A binder for this site on the DUF3293 domain-containing protein from Pseudoxanthomonas must contend with a surface of mixed charge. Arginines and acidic residues lie among nonpolar side chains across a set of strands, a neighbouring helical region and a loop, and covering any charged group means replacing the water around it. The binder considered here is a 124-residue nanobody (VHH). Every structure and every effect on binding described below is computed, not measured.

Target sequence: MAQNSIPSGAPSTQALLEAYLAAVYRVELDDGTTLPLHVGQPAPAALERAMPATAWTLVTAWNPQSVPRSGAANDAADAMLRAELDALGLAKLRAGGGSDDGDWEERGWLVAGLDAAAADALARRYGQAGILHWAQGQPVRLRMYRPRPGGDATPHVDWPLL

Starting nanobody sequence: EVQLVESGGGVVQPGRSLRLSCAASGFDLSDYRMHWVRQAPGKGLEWIGNIGVRGRTQYNPSLKSLVTISRDDSTNTLYLQMNSLRAEDTAIYYCAREDGLSFEPDDISALGYWGKGTLVTVSS

The two are predicted to dock like this:
Amino acid sequence: MAQNSIPSGAPSTQALLEAYLAAVYRVELDDGTTLPLHVGQPAPAALERAMPATAWTLVTAWNPQSVPRSGAANDAADAMLRAELDALGLAKLRAGGGSDDGDWEERGWLVAGLDAAAADALARRYGQAGILHWAQGQPVRLRMYRPRPGGDATPHVDWPLL
Amino acid sequence: EVQLVESGGGVVQPGRSLRLSCAASGFDLSDYRMHWVRQAPGKGLEWIGNIGVRGRTQYNPSLKSLVTISRDDSTNTLYLQMNSLRAEDTAIYYCAREDGLSFEPDDISALGYWGKGTLVTVSS
């Protein structure tokens, strides 16, 4: 079992949770429009109509553990993620997320058809501290790949076993 | 390394057509919303249009009848076709990659990587 370690200088779990809950996530549809996603809210009906599935996953390869790295490293990792998704034959749309004020932004992919276990495995391969994943009929949910803080009861957040 | 290199500019007579090219390297064009933007002498940046990841185009309404954006994924090249050129189309033309996935199609602030531009001069 590989050791899970958080790099020195990575944001705390509480800081990440707060940032991910407050972030505005974005998805580009086939018609070129961009729609928002927010943790705890239903995904736009237009998005779910354009990409029918039983579940959706928003995942990035950028900045593992939210530790910034070069644009070249992030672009290379994003291309690897895209190629992996293409090899699985999964429908995808360009996505991203960031703060309201633009202090941080990350690019990723919205993917149709991964179950939670597959989504978790993908997130862990790319060293991500969190992803979005929700099932049809459910609001958008955040999945955190950090130890759950004691007593945390934040709605719409899942804490999969590490 | 991300690079964008525009070409095809030059001096053209009014009423003629011109096609600009933007050769991209270091990334796949089809993974990003790509834009054309121009800057006339002494003016600010003017958004021309974009092509989305899925290939849908959006245009500045004032230019929509005069321009067409396309891309060739096999050569990783973006194109801008311009028709019925006028003196006011004299400008430096840039291609740019959108990093921020803006909600507004003409939000130039979302463009993280820019080419150096190619000059088009429309003159008799």

Numbering is sequential along each chain and follows no antibody scheme. Each variant is built on and compared with the template, meaning the best design so far, which is initially the starting sequence.

Relative to the template, F103→W makes the nanobody a much poorer predicted binder. In CDR3, F103 lies against target V24, R26, T34, L35 and P36. Tryptophan preserves aromatic character, yet the variant cannot be placed reliably on the target. Its larger ring system may not fit this patch of strand surface.

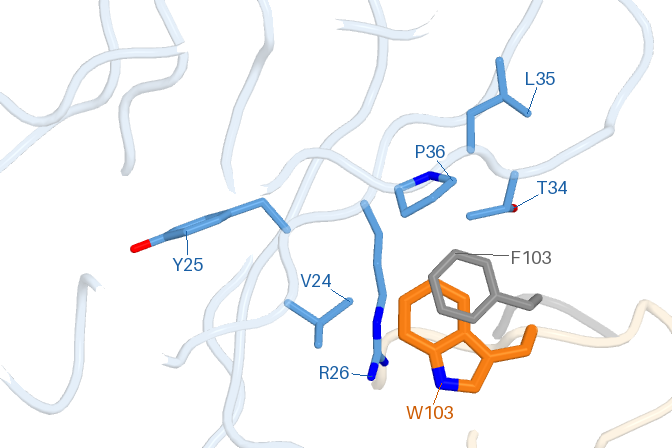
F103→W is overlaid on the template's pose near target V24, R26, T34, L35 and P36, with the old side chain gray, the new one orange and target residues blue. Here and below, any dashes link polar atoms that lie close in one sampled model; a bond that most other predictions lack is treated as absent in the text.

The S102→G variant is dropped, as it is predicted to bind far worse. Binder S102 makes a backbone hydrogen bond to target T34, whereas the glycine variant has no well-defined binding geometry. Glycine could make the same bond, so added flexibility in CDR3 is a plausible cause.

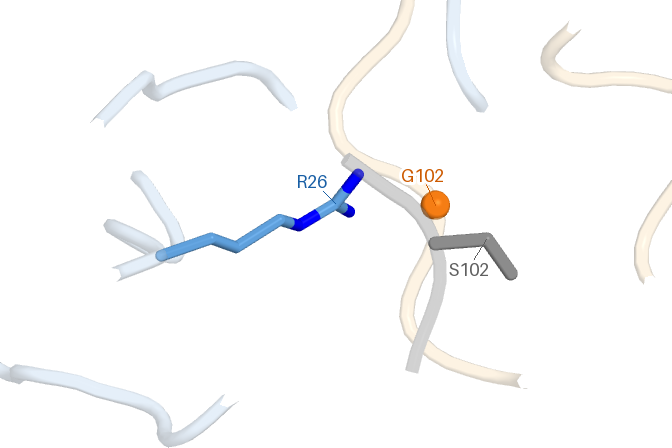
S102→G is overlaid on the template's pose beside target R26.

D99→W amounts to a large downgrade in computed binding. Binder D99, in CDR3, forms a backbone hydrogen bond with target R107, and with tryptophan the position of the nanobody becomes uncertain. That backbone contact alone does not explain why the side chain matters.

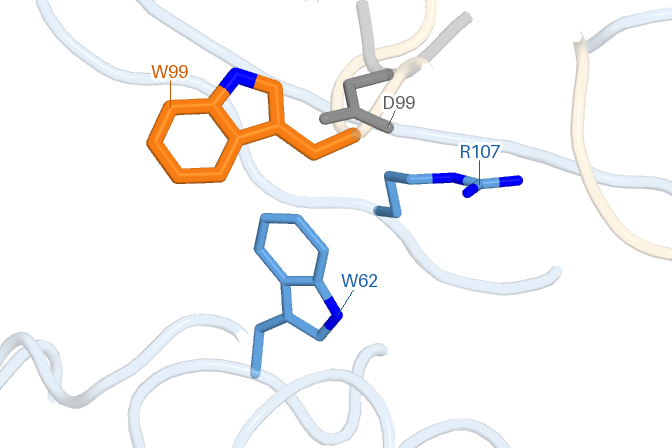
D99→W is shown with target W62 and R107.

F103→M appears strongly detrimental to modelled binding. Methionine is nonpolar but lacks the flat ring that rests on the patch around target V24 and P36, and no dependable complex emerges. Together with the tryptophan result, this suggests that the patch selects for shape as well as hydrophobicity.

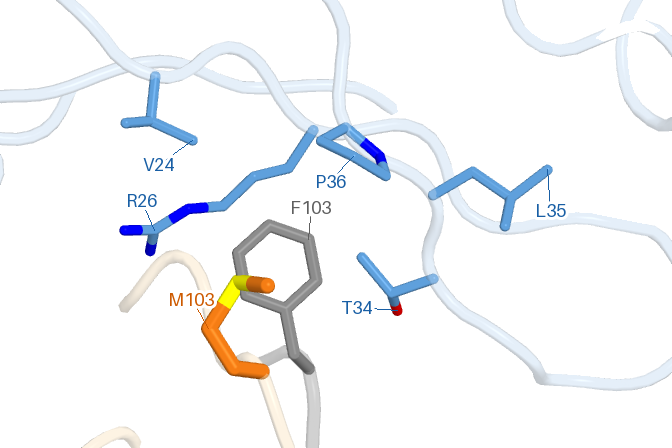
F103→M is superimposed on the template's pose with target V24, R26, T34, L35 and P36.

Applied to the template, D31→P is predicted to disfavor binding sharply. Binder D31, in CDR1, touches target R82 and W109, forms a salt bridge with that arginine and makes a backbone hydrogen bond to target R94. The variant has no reliable placement. Proline removes the charge and constrains the backbone, and either effect could be responsible.

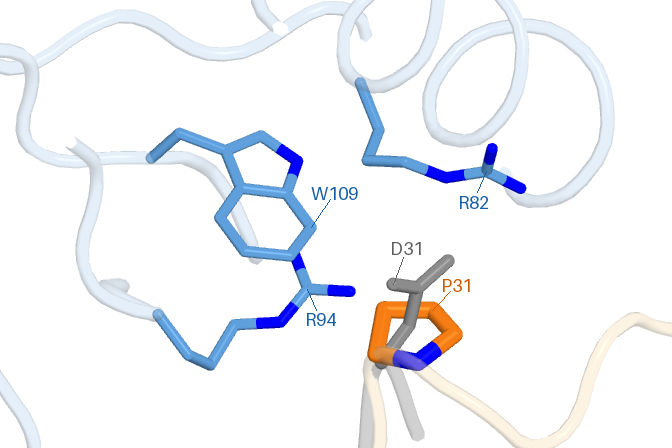
Binder D31→P is overlaid on the template's pose near target R82, R94 and W109.

With V53→Y, R54→T and S102→D together, the interface is expected to bind worse. In the template's CDR2, V53 contacts target E28 and R94, and R54 pairs with target D30. Threonine cannot keep that salt bridge, tyrosine adds bulk, and aspartate brings a charge near target T34. The new geometry is uncertain, and the three effects cannot be separated.

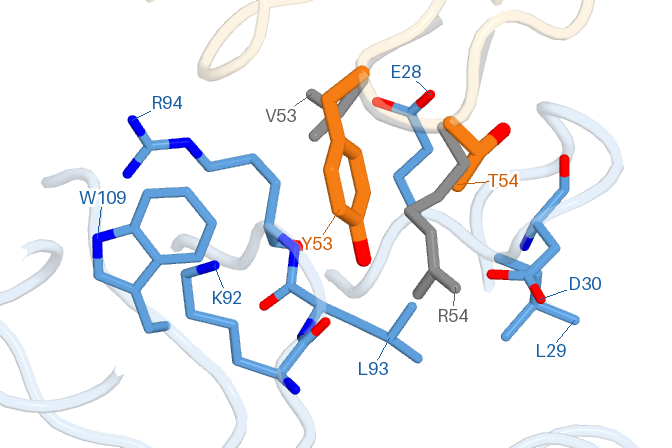
V53→Y and R54→T are superimposed on the template's pose near target E28, D30, L93, R94 and W109.

Compared with the template, R54→Y makes the nanobody a better predicted binder. The salt bridge to target D30 is lost, but the tyrosine lies against target E28, L29, D30 and L93 and hydrogen-bonds to the backbone of target R94. This broader contact probably offsets both the ion pair and a lost backbone bond between binder D99 and target R107. The variant becomes the template.

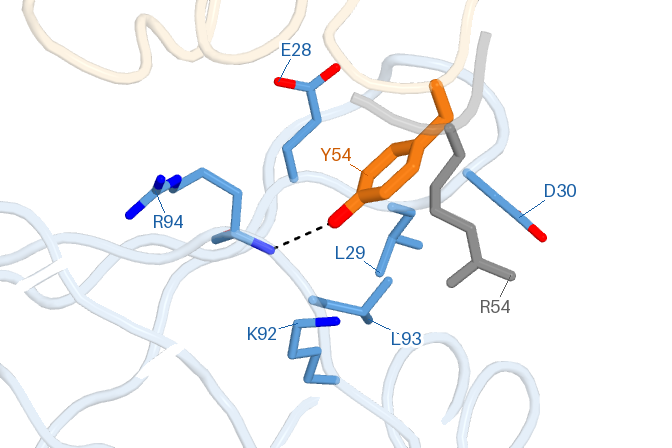
R54→Y is shown among target E28, L29, D30, L93 and R94.

The Y54→N variant is set aside, with far weaker computed binding. Asparagine touches target D30 and hydrogen-bonds to its backbone, but gives up the tyrosine's contacts with target E28, L29, L93 and R94. It seems too short to span this part of the site, and it has no charge to offer in exchange.

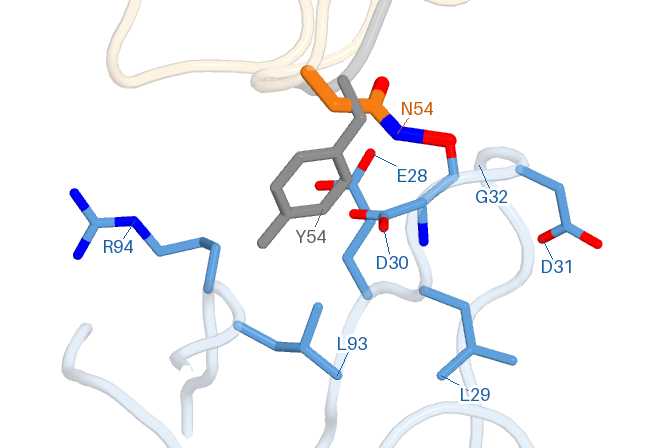
Y54→N is shown with target E28, L29, D30, L93 and R94.

Combining Y32→Q, Y54→V and L101→Q is a major downgrade to predicted binding. In the template, binder Y32 rests on target R107, Y54 spans target D30 and L93, and L101 contacts target R26, V27, E28, R94 and A95. The variant yields no trustworthy complex. Losing two rings and making the leucine position polar probably weakens packing, although no single change can be blamed.

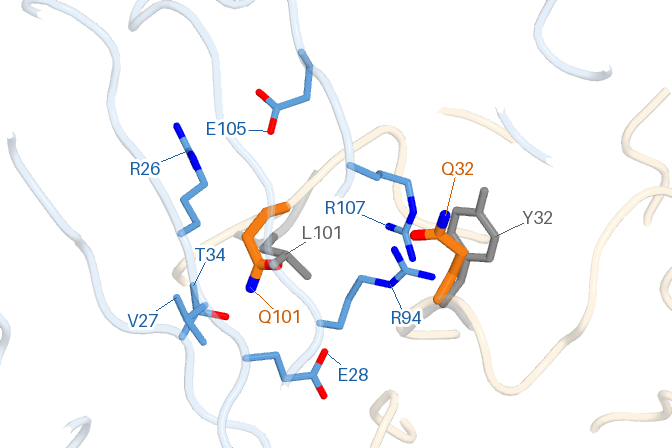
L101→Q and Y32→Q are overlaid on the template's pose near target R26, V27, E28, R94 and R107.

R56→A appears beneficial to modelled binding and joins Y54 in the template. Both arginine and alanine at this CDR2 position touch target D31, and the arginine forms no salt bridge there. Alanine may keep the contact without the cost of confining a long charged side chain, but the contacts themselves do not explain the gain.

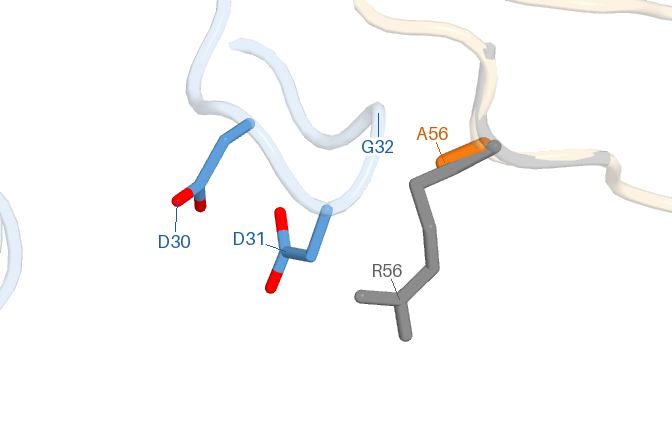
R56→A is shown beside target D30, D31 and G32.

Applied together, Y32→F, V53→Y and Y54→R are predicted to disfavor binding. F32 stays on target R107, and R54 exchanges the tyrosine's broad contact for the salt bridge to target D30. Y53 keeps the backbone bond to target E28 and the contact with target R94, but its other packing shifts from target E28 to W109. Elsewhere, binder D28 gains a salt bridge to target R82, binder D31 trades a salt bridge with target R94 for a backbone bond, and binder R33 settles against target E28. Binder L101 loses contact with target V27 and E28. Crowding at position 53 is possible, but this variant does not isolate it.

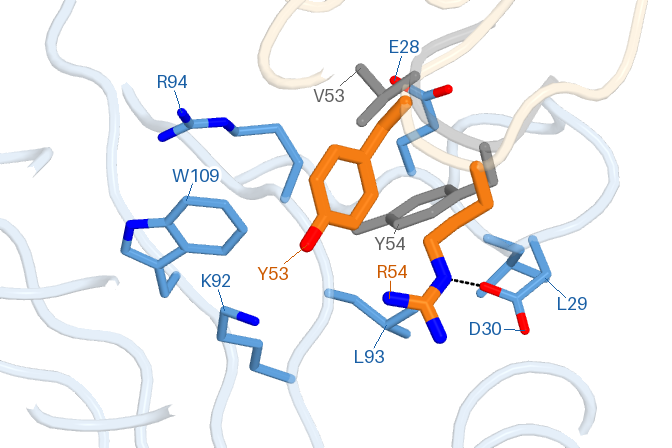
Y54→R and V53→Y are shown with target E28, D30, L93, R94 and W109.

With D28→T, Y32→F and Y54→R, the interface is expected to bind better, and all three changes enter the template. Binder D28 has no persistent contact in the outgoing template, whereas T28 hydrogen-bonds to target R82. F32 remains on target R107, and R54 pairs with target D30 while also reaching target L93. Binder V53 gains contact with target W109, as does R33 with target E28. Binder D31 gains a backbone bond to target R94, losing its salt bridge there and a backbone bond to target R107. The preceding variant shares two of these changes, so the contrast points to T28, to retaining V53, or to both.

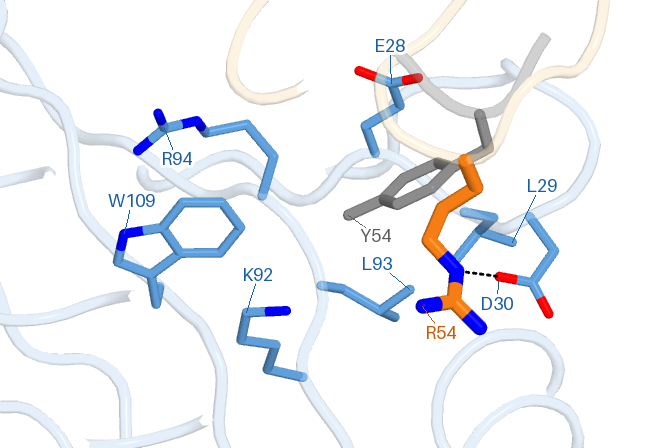
Y54→R is shown with target E28, D30, L93, R94 and W109.

Relative to the template, V53→H makes the nanobody a poorer predicted binder. Histidine retains the backbone bond to target E28 and contacts with target R94 and W109. However, it no longer packs against target E28, and binder R54 loses target L93. Tyrosine also gives up the E28 packing, which suggests that compact, branched valine fits here better than a ring.

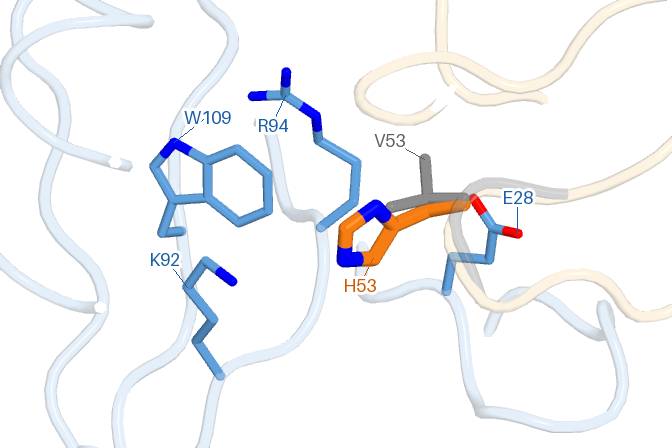
V53→H is shown with target E28, K92, R94 and W109.

The G100→D variant brings no clear gain or loss in computed binding and is not carried forward. In CDR3, G100 only grazes target E105 and R107, while aspartate rests against E105. Repulsion between the two carboxylates may cancel any benefit of the added contact.

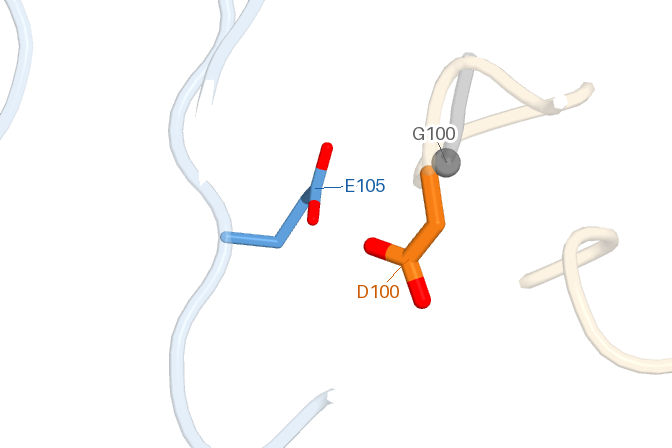
G100→D is shown beside target E105.

The combination of D31→W, R97→M and L101→Y is a severe downgrade to predicted binding. It removes the charges that pair binder D31 with target R82 and binder R97 with target D75. It also puts a larger ring where L101 sits among target R26, V27, E28, R94 and A95. No convincing bound arrangement results, and any of the three changes could contribute.

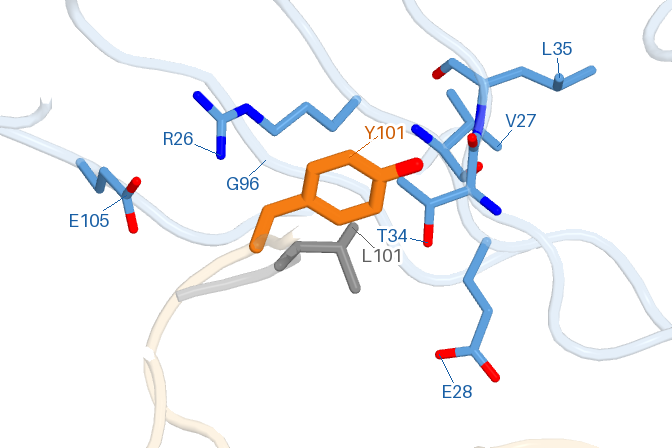
L101→Y is superimposed on the template's pose near target R26, V27, E28, T34 and E105.

The best design overall carries D28→T, Y32→F and R56→A, with position 54 back at its original arginine. It is predicted to bind far better than the starting nanobody, and its interface is modelled with confidence.

Final nanobody sequence: EVQLVESGGGVVQPGRSLRLSCAASGFTLSDFRMHWVRQAPGKGLEWIGNIGVRGATQYNPSLKSLVTISRDDSTNTLYLQMNSLRAEDTAIYYCAREDGLSFEPDDISALGYWGKGTLVTVSS

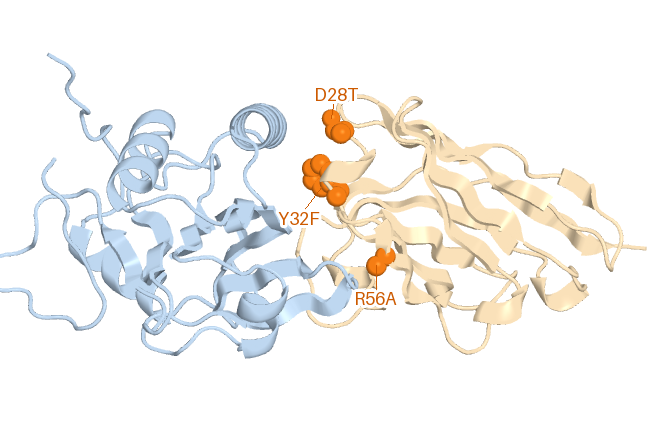
The whole final complex is shown with the target pale blue, the binder pale orange and the side chains that differ from the start as orange spheres.

For this target, the predictions favor closely fitted nonpolar side chains on the strands, surrounded by complementary charges. The packing comes from binder F103 near target V24 and P36, L101 between target R26 and R94, a compact V53 between target E28 and W109, and an aromatic ring at position 32 on target R107. Binder D31, R33, R54 and R97 pair with target R82, E28, D30 and D75, respectively, while binder E98, D99 and S102 hold CDR3 to the target through backbone hydrogen bonds.

Position 54 is best served by a side chain with reach, either tyrosine or arginine depending on the accompanying changes. Alanine is favored over arginine at 56, and the best combination includes a hydrogen-bonding threonine at 28. The predictions argue against tryptophan or methionine at binder position 103, glycine at 102, tryptophan at 99, proline at 31, asparagine at 54 and rings at 53.